The target is an ArsC/Spx/MgsR family protein from an unclassified Enterococcus.

Target sequence: MLTVYSSQNCTSSIKTKRWLEKNNVDFIEKSIAPQSMKSKDIKLLLRMIEDGPSELLNIYYKNIYCEFINHLNINELKFFLNDKPYVIQTPILVDEFRIVTGYNEFELLRFLPKRIERFDLASI

Starting minibinder sequence: MTKKERQLKIARDALKDEKELLKRLYKNYDDEDEELNMLIYLSERFKKYAKRLIREIKKEIKEEAENN

The predicted pose of the binder on its target:
């Protein structure tokens, strides 16, 4: 099941949700706001990223926080992101197979359901 | 404004905000509040880190100006 982490007044989050709705992609929405992230959210995101928590940072804050955030343990990271949710690049799209941050139409195609190949019932 | 000058401004603003946060956290200090103590600990670590980062960025800006 696709989960979309979004923030208020984020143009990329709005565009992403509109795209998903237009393409009939089901998703669960979770807000990124002060104190909104639970330990299970942090664990899920860390499992899906490759190069550490700095992948979650938006470009404005990445160079400032990268070294600091990449050396936090899971509990410390939870406190940091809940205190500073504005540093996070939204939206974050995550399912069982992949994570995508920001609005990216090419990456969004990966969330479309595969076409079910029709049985050859017409041949019957 | 150069990329390093923008980074310096962002780092200074982040340090200022953290100092203001620490002031509020210490005003409500309770050594039995484990969540408050964790937040203070992280904020003190970040303050120290931000001060170091600011010094490094300033040094880099000065060195670039001297080489040009």
């Amino acid at each position: 099941m696709l989960t979309v982490y979004s923030s208020q007044n984020c143009t990329s989050s709005i565009k992403t949700k509109r795209w998903l709705e237009k393409n009939n992609v089901d998703f669960i929405e979770k807000s990124i706001a002060p104190q909104s992230m639970k330990s299970k959210d942090i664990k899920l995101l860390l499992r899906m990223i490759e190069d550490g928590p700095s992948e979650l940072l938006n470009i404005y804050y990445k160079n400032i926080y990268c070294e600091f955030i990449n050396h936090l343990n899971i509990n410390e990271l939870k406190f940091f992101l809940n205190d500073k949710p504005y540093v996070i690049q939204t939206p974050i799209l995550v399912d069982e197979f992949r994570i995508v941050t920001g609005y990216n139409e090419f990456e969004l195609l990966r969330f479309l359901p595969k076409r079910i190949e029709r049985f050859d019932l017409a041949s019957i | 404004m150069t990329k390093k000058e923008r980074q310096l401004k962002i780092a200074r603003d982040a340090l200022k905000d953290e100092k203001e946060l620490l002031k509020r956290l210490y005003k409500n200090y309770d050594d039995e509040d484990e969540e408050l103590n964790m937040l203070i600990y992280l904020s003190e670590r970040f303050k120290k880190y931000a001060k170091r980062l600011i010094r490094e960025i300033k040094k880099e800006i000065k060195e670039e100006a001297e080489n040009n």

Every structure here was predicted, and every binding outcome was inferred from those models rather than measured.

The first candidate carried Y49H, in the binder's second helix, and was predicted to bind more tightly than the starting design. Tyr49 had hydrogen-bonded to the backbone of target Ile64 while lying against target Glu67 and Phe68. Histidine kept the hydrogen bond and the Phe68 contact but left Glu67. Nearby, binder Phe46 reached Ile64, while binder Ile10 lost touch with target Tyr61 and Ile64. The smaller ring may have supplied the same polar link while letting the second helix settle more comfortably. This candidate became the current lead.

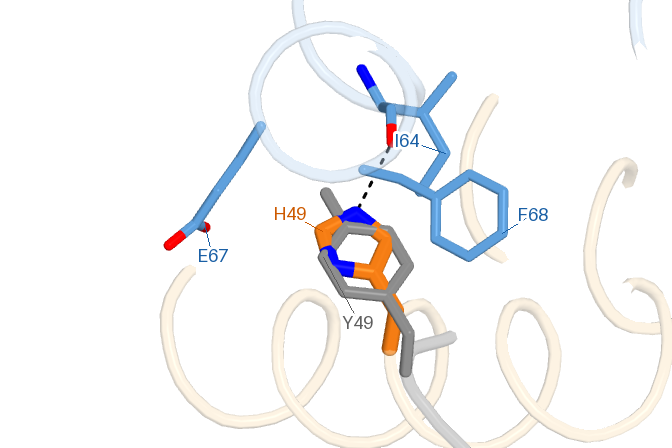
Y49H beside target Ile64, Glu67 and Phe68, with the old side chain in gray, the new one in orange and target residues in blue. Throughout, dashed lines are the polar contacts of just the one model drawn; the description keeps to bonds found in a majority of the models.

R6L, in the first helix, left predicted binding about the same. Arg6 had rested against target Tyr60, whereas leucine found no lasting partner. That contact apparently contributed little, and the substitution was not adopted.

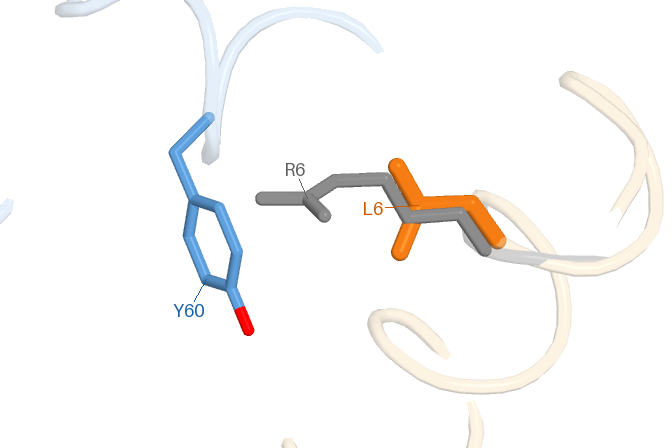
R6L shown with target Tyr60.

At the next position, Q7M scored below the current lead. Methionine lay against target Asn63, as glutamine had, but target Ile64 exchanged its contact with binder Ala11 for one with binder Ile10. A thioether is a poor hydrogen-bonding partner for an asparagine amide, so the loss may reflect a preference for polarity here, the shift in neighboring packing, or both.

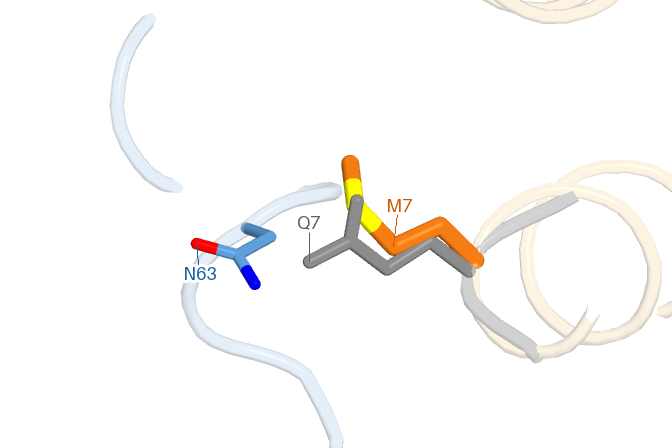
Q7M shown with target Asn63.

The candidate bearing A11L, also in the first helix, was predicted to bind more weakly. Both alanine and leucine touched target Ile64. With leucine present, binder Ile10 gained Ile64 and binder His49 gained target Glu67, but binder Leu53 lost its hold on Ile64. The larger side chain probably crowded a spot where both helices converged on a single target residue.

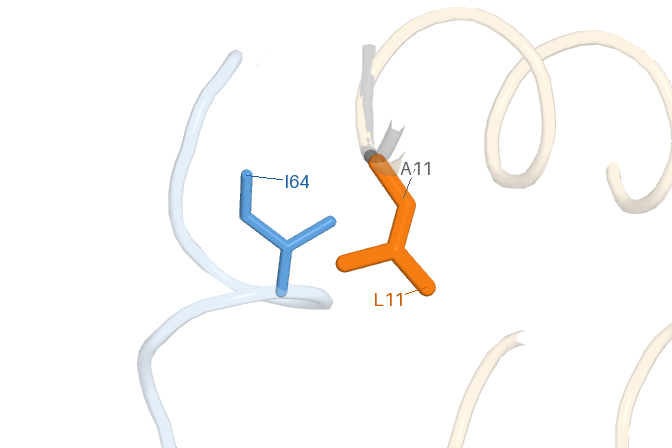
A11L next to target Ile64.

Four substitutions came together in the next candidate, R6Y in the first helix and F46N, H49N and L53F in the second, and it scored far below the current lead. In the lead, Arg6 touched target Tyr60, Phe46 lay among target Ile64, Tyr65 and Phe68, His49 bonded to the Ile64 backbone, and Leu53 leaned on Ile64. The variant could not be placed reliably on the target, so its contacts were unknown. Trading two rings for small amides plausibly stripped the cover from a hydrophobic patch, although no single substitution could be blamed.

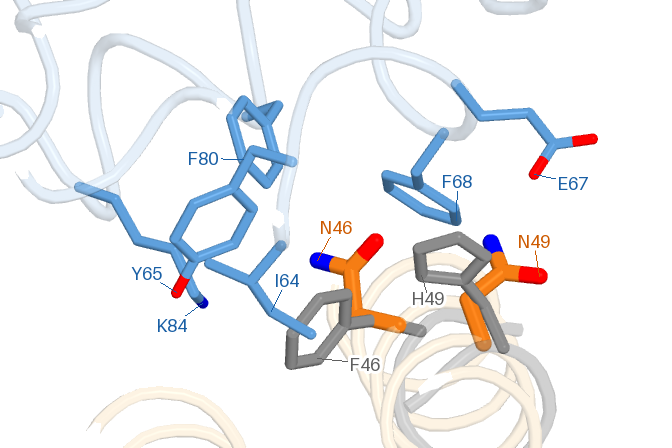
F46N and H49N, with the variant laid onto the earlier design's pose, among target Ile64, Tyr65, Glu67, Phe68, Phe80 and Lys84.

Made alone, F46L weakened predicted binding. Leucine still met target Tyr65 and Phe68 and added Lys84, but it no longer reached Ile64. Elsewhere, binder Ile10 gained target Tyr61 and Ile64, while binder Ala11 parted from Ile64 and binder Leu39 from target Asp83. Hydrophobicity alone seemed insufficient at position 46, where a broad, flat ring probably fitted the target's aromatic residues better than a branched chain.

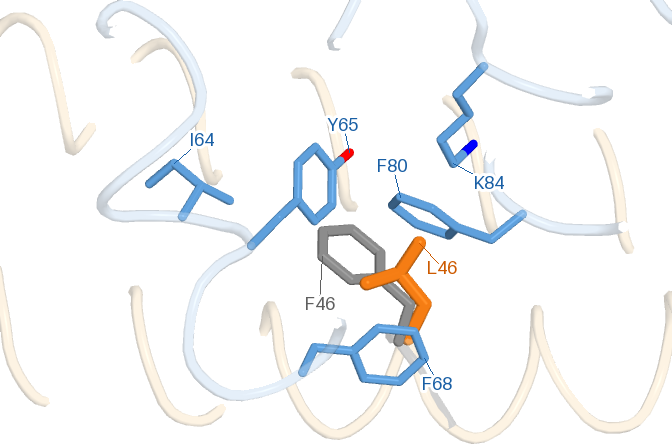
F46L among target Ile64, Tyr65, Phe68, Phe80 and Lys84.

I10L exchanged one isomer for another in the first helix, and the candidate scored below the current lead. Ile10 had touched target Tyr60. Leucine turned to target Ile64 instead, and binder Ala11 lost its contact there. Moving the branch point by one carbon may have set the side chain in competition with its neighbor while leaving Tyr60 less covered.

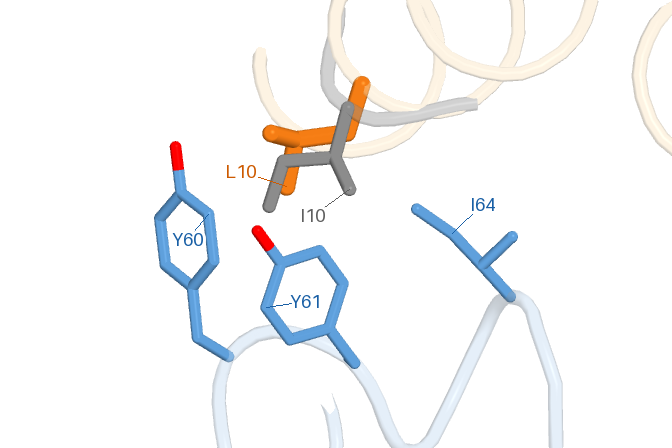
I10L with target Tyr60, Tyr61 and Ile64.

With Q7S, the binder was predicted to bind more weakly. Serine only grazed target Asn63, against which glutamine had rested. Taken with the methionine result, this suggested that position 7 needed both polarity and enough length to engage the asparagine.

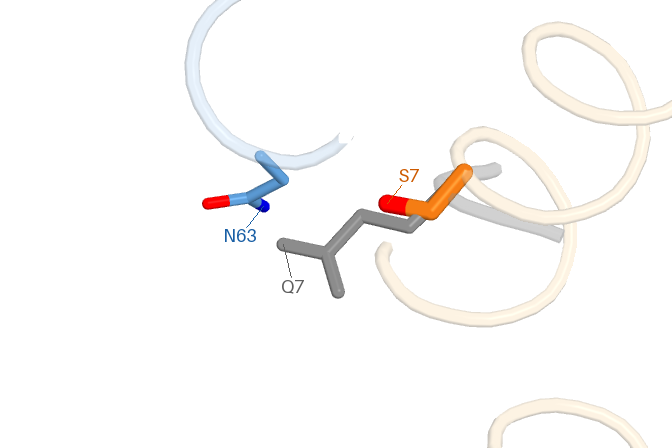
Q7S opposite target Asn63.

The I10T candidate also scored below the current lead. Threonine preserved the contact with target Tyr60 and added one with Ile64, while binder Ala11 again lost Ile64. Threonine branches as isoleucine does, but it is smaller and carries a hydroxyl that may be poorly satisfied on this surface. Both replacements at position 10 pointed to a preference for isoleucine's particular shape and nonpolar bulk.

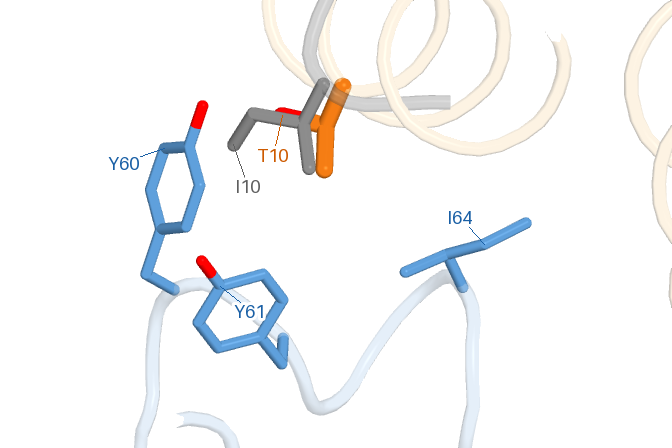
I10T with target Tyr60, Tyr61 and Ile64.

Next came L39R, in the second helix, which was predicted to bind more tightly. Leu39 had lain against target Phe79 and Asp83, offering nothing to the aspartate's charge. Arginine kept both contacts and formed a salt bridge with Asp83. Its hydrocarbon stem and charged tip probably suited this boundary between aromatic and acidic surface. Binder Leu21 also reached Asp83, and binder Leu42 and Phe46 reached target Phe80, although binder Met38 left target Glu76. The candidate, carrying Y49H and L39R, became the current lead.

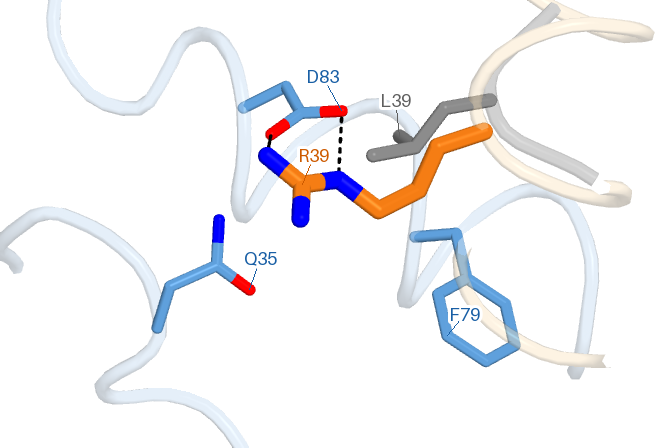
L39R near target Gln35, Phe79 and Asp83.

A candidate combining D17E in the first helix with E35M, Y41H and F46Y in the second scored far below the current lead. Position 17 still only brushed target Tyr86, and position 35 still touched target Phe79. His41 made a hydrogen bond to target Glu76, which Tyr41 had scarcely reached. Tyr46 stayed against target Tyr65 and Phe68 and bonded to the Ile64 backbone, but gave up packing with Ile64 and Phe80. Among other shifts, binder Arg45 bonded to the backbone of target His71, and binder Leu21 left target Asp83. New hydrogen bonds must repay the cost of removing water from polar groups, and these may not have offset the lost packing. The four effects could not be separated.

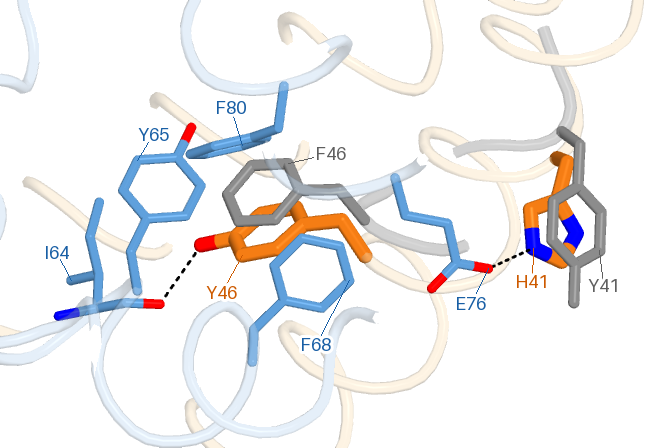
F46Y and Y41H with target Ile64, Tyr65, Phe68, Glu76 and Phe80.

E64D, near the end of the binder's second helix, made no appreciable difference to predicted binding. Neither acid had a persistent contact with the target, and the current lead was retained.

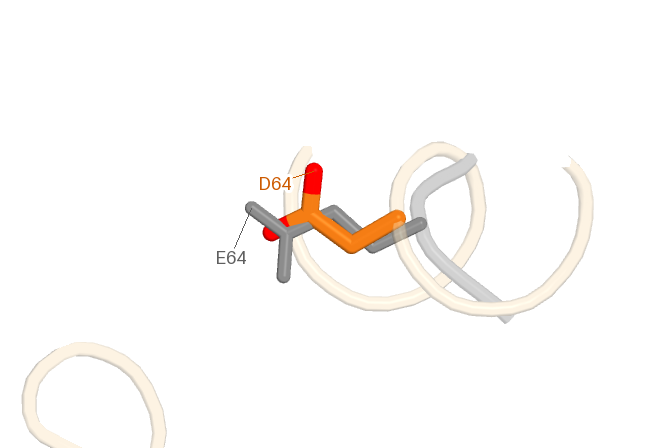
E64D on the binder, with no target residue near enough to be drawn.

The first-helix substitution L21F scored about level with the current lead. Phenylalanine lay against target Asp83 just as leucine had. The larger ring found no additional partner and presumably had little to offer a carboxylate, and Leu21 stayed.

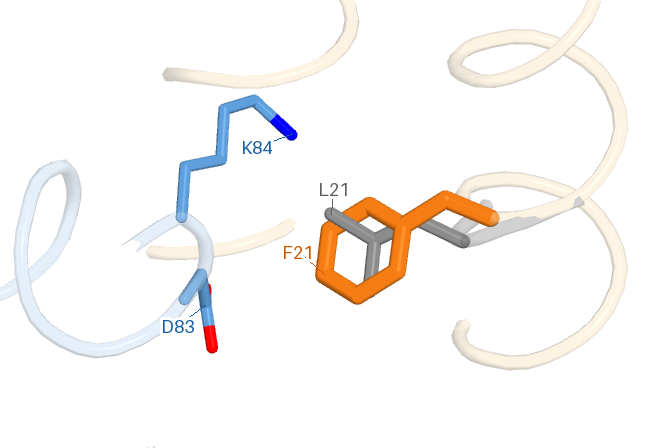
L21F beside target Asp83 and Lys84.

When L42H was introduced into the second helix, the candidate was predicted to bind far more weakly. Leu42 had been seated against target Glu76 and Phe80, and with histidine there the prediction gave no dependable bound arrangement. A likely reading is that this site required a nonpolar side chain and could not accommodate a rigid ring whose nitrogens needed partners. Histidine had served well at position 49, where a backbone hydrogen bond was available.

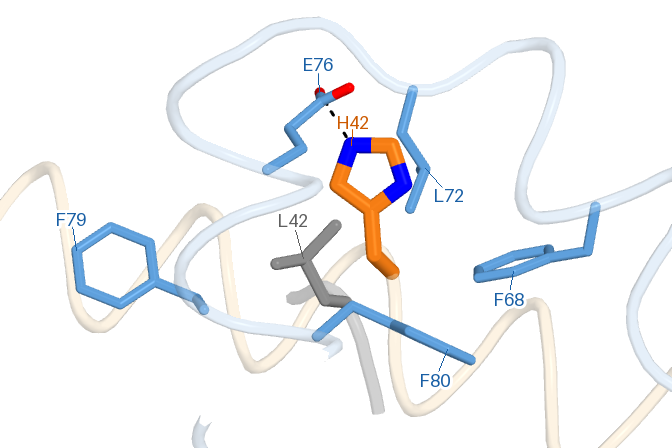
L42H with target Phe68, Leu72, Glu76, Phe79 and Phe80.

R6L, Q7D and E20A in the first helix, together with E35D in the second, gave a candidate that scored above the current lead. Asp7 kept glutamine's contact with target Asn63 and added a hydrogen bond to it. Leu6 skimmed target Tyr60, where Arg6 by then had no stable contact. Position 20 remained free of the target, and position 35 remained on target Phe79. Binder Ile10 gained target Tyr61 and Ile64, binder Phe46 exchanged Ile64 for target Lys84, and binder Leu42 lost target Phe80. The new hydrogen bond was a plausible contributor, consistent with the methionine and serine results, but Q7D was never tested alone. All four substitutions passed into the current lead.

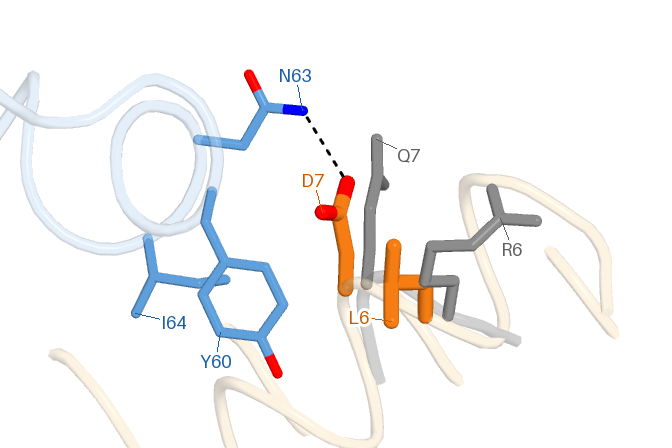
Q7D and R6L with target Tyr60, Asn63 and Ile64.

The following candidate joined L6R in the first helix to R39H, L53I and N67K in the second, and was predicted to bind more weakly. Arg6 returned to target Tyr60, and binder position 67 stayed out of contact. His39 kept target Phe79 but replaced the salt bridge to Asp83 with a hydrogen bond, while Ile53 hardly reached target Ile64. Binder Asp7 gained Ile64, and binder Met38 gained target Asn75 and Glu76. A mostly neutral histidine and looser packing at position 53 were both credible causes, though neither was isolated.

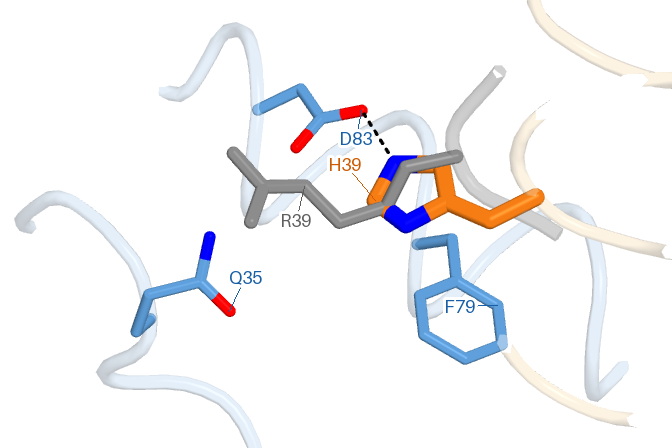
R39H near target Gln35, Phe79 and Asp83.

With K3W, E18I and L21I in the first helix and L53Q in the second, the binder scored far below the current lead. Trp3 lost the faint contact that lysine had made with target Asn63. Ile18 could not sustain glutamate's salt bridge with target Lys84, and Ile21 fell away from target Asp83. Gln53 merely brushed target Asn63, Ile64 and Glu67, where leucine had rested on Ile64. Losing a charge pair and nonpolar packing at once probably accounted for the decline, in unknown proportions.

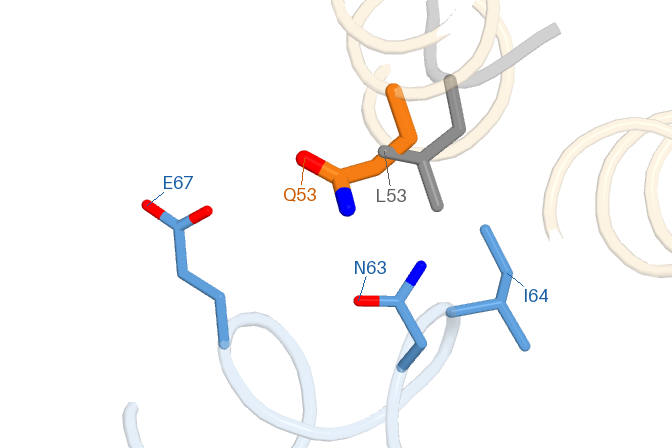
L53Q with target Asn63, Ile64 and Glu67.

The best design overall carried R6L, Q7D, E20A, E35D, L39R and Y49H. It was predicted to bind far more tightly than the starting design, and its interface was modelled with confidence.

Final sequence: MTKKELDLKIARDALKDEKALLKRLYKNYDDEDEDLNMRIYLSERFKKHAKRLIREIKKEIKEEAENN

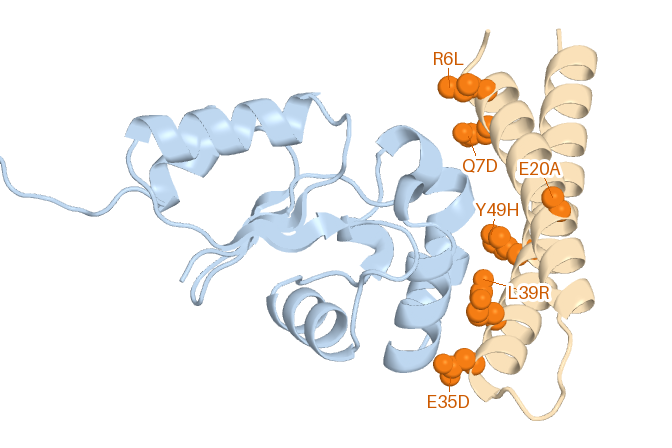
The whole final complex, with the target in pale blue, the binder in pale orange and side chains that differ from the start as orange spheres.

The predictions favored a binder that covered the target's hydrophobic helical surface with closely fitted side chains. On the second helix, these were phenylalanine at 46 against target Tyr65, Phe68 and Phe80, and leucine at 42 against target Glu76 and Phe79, supported by Met38 on Phe79 and Leu53 on target Ile64. On the first helix, they were isoleucine at 10 across target Tyr60, Tyr61 and Ile64, and a small alanine at 11 beside Ile64.

Around that core, the models preferred polar residues matched to particular partners: histidine at 49 for the backbone of target Ile64, arginine at 39 for target Phe79 and Asp83, and probably aspartate at 7 for target Asn63. Salt bridges from binder Glu18 to target Lys84 and from binder Arg45 to target Glu76 were present in both the starting and final designs, though neither was tested alone. Binder positions 6, 21 and 64 tolerated the single substitutions tried. The predictions disfavored histidine at 42 most clearly, and also leucine at 46, added bulk at 11, leucine or threonine at 10, and methionine or serine at 7. Polar replacements at 46 and 53 and the loss of charge at 18 or 39 also appeared worth avoiding, although that evidence came only from combined substitutions.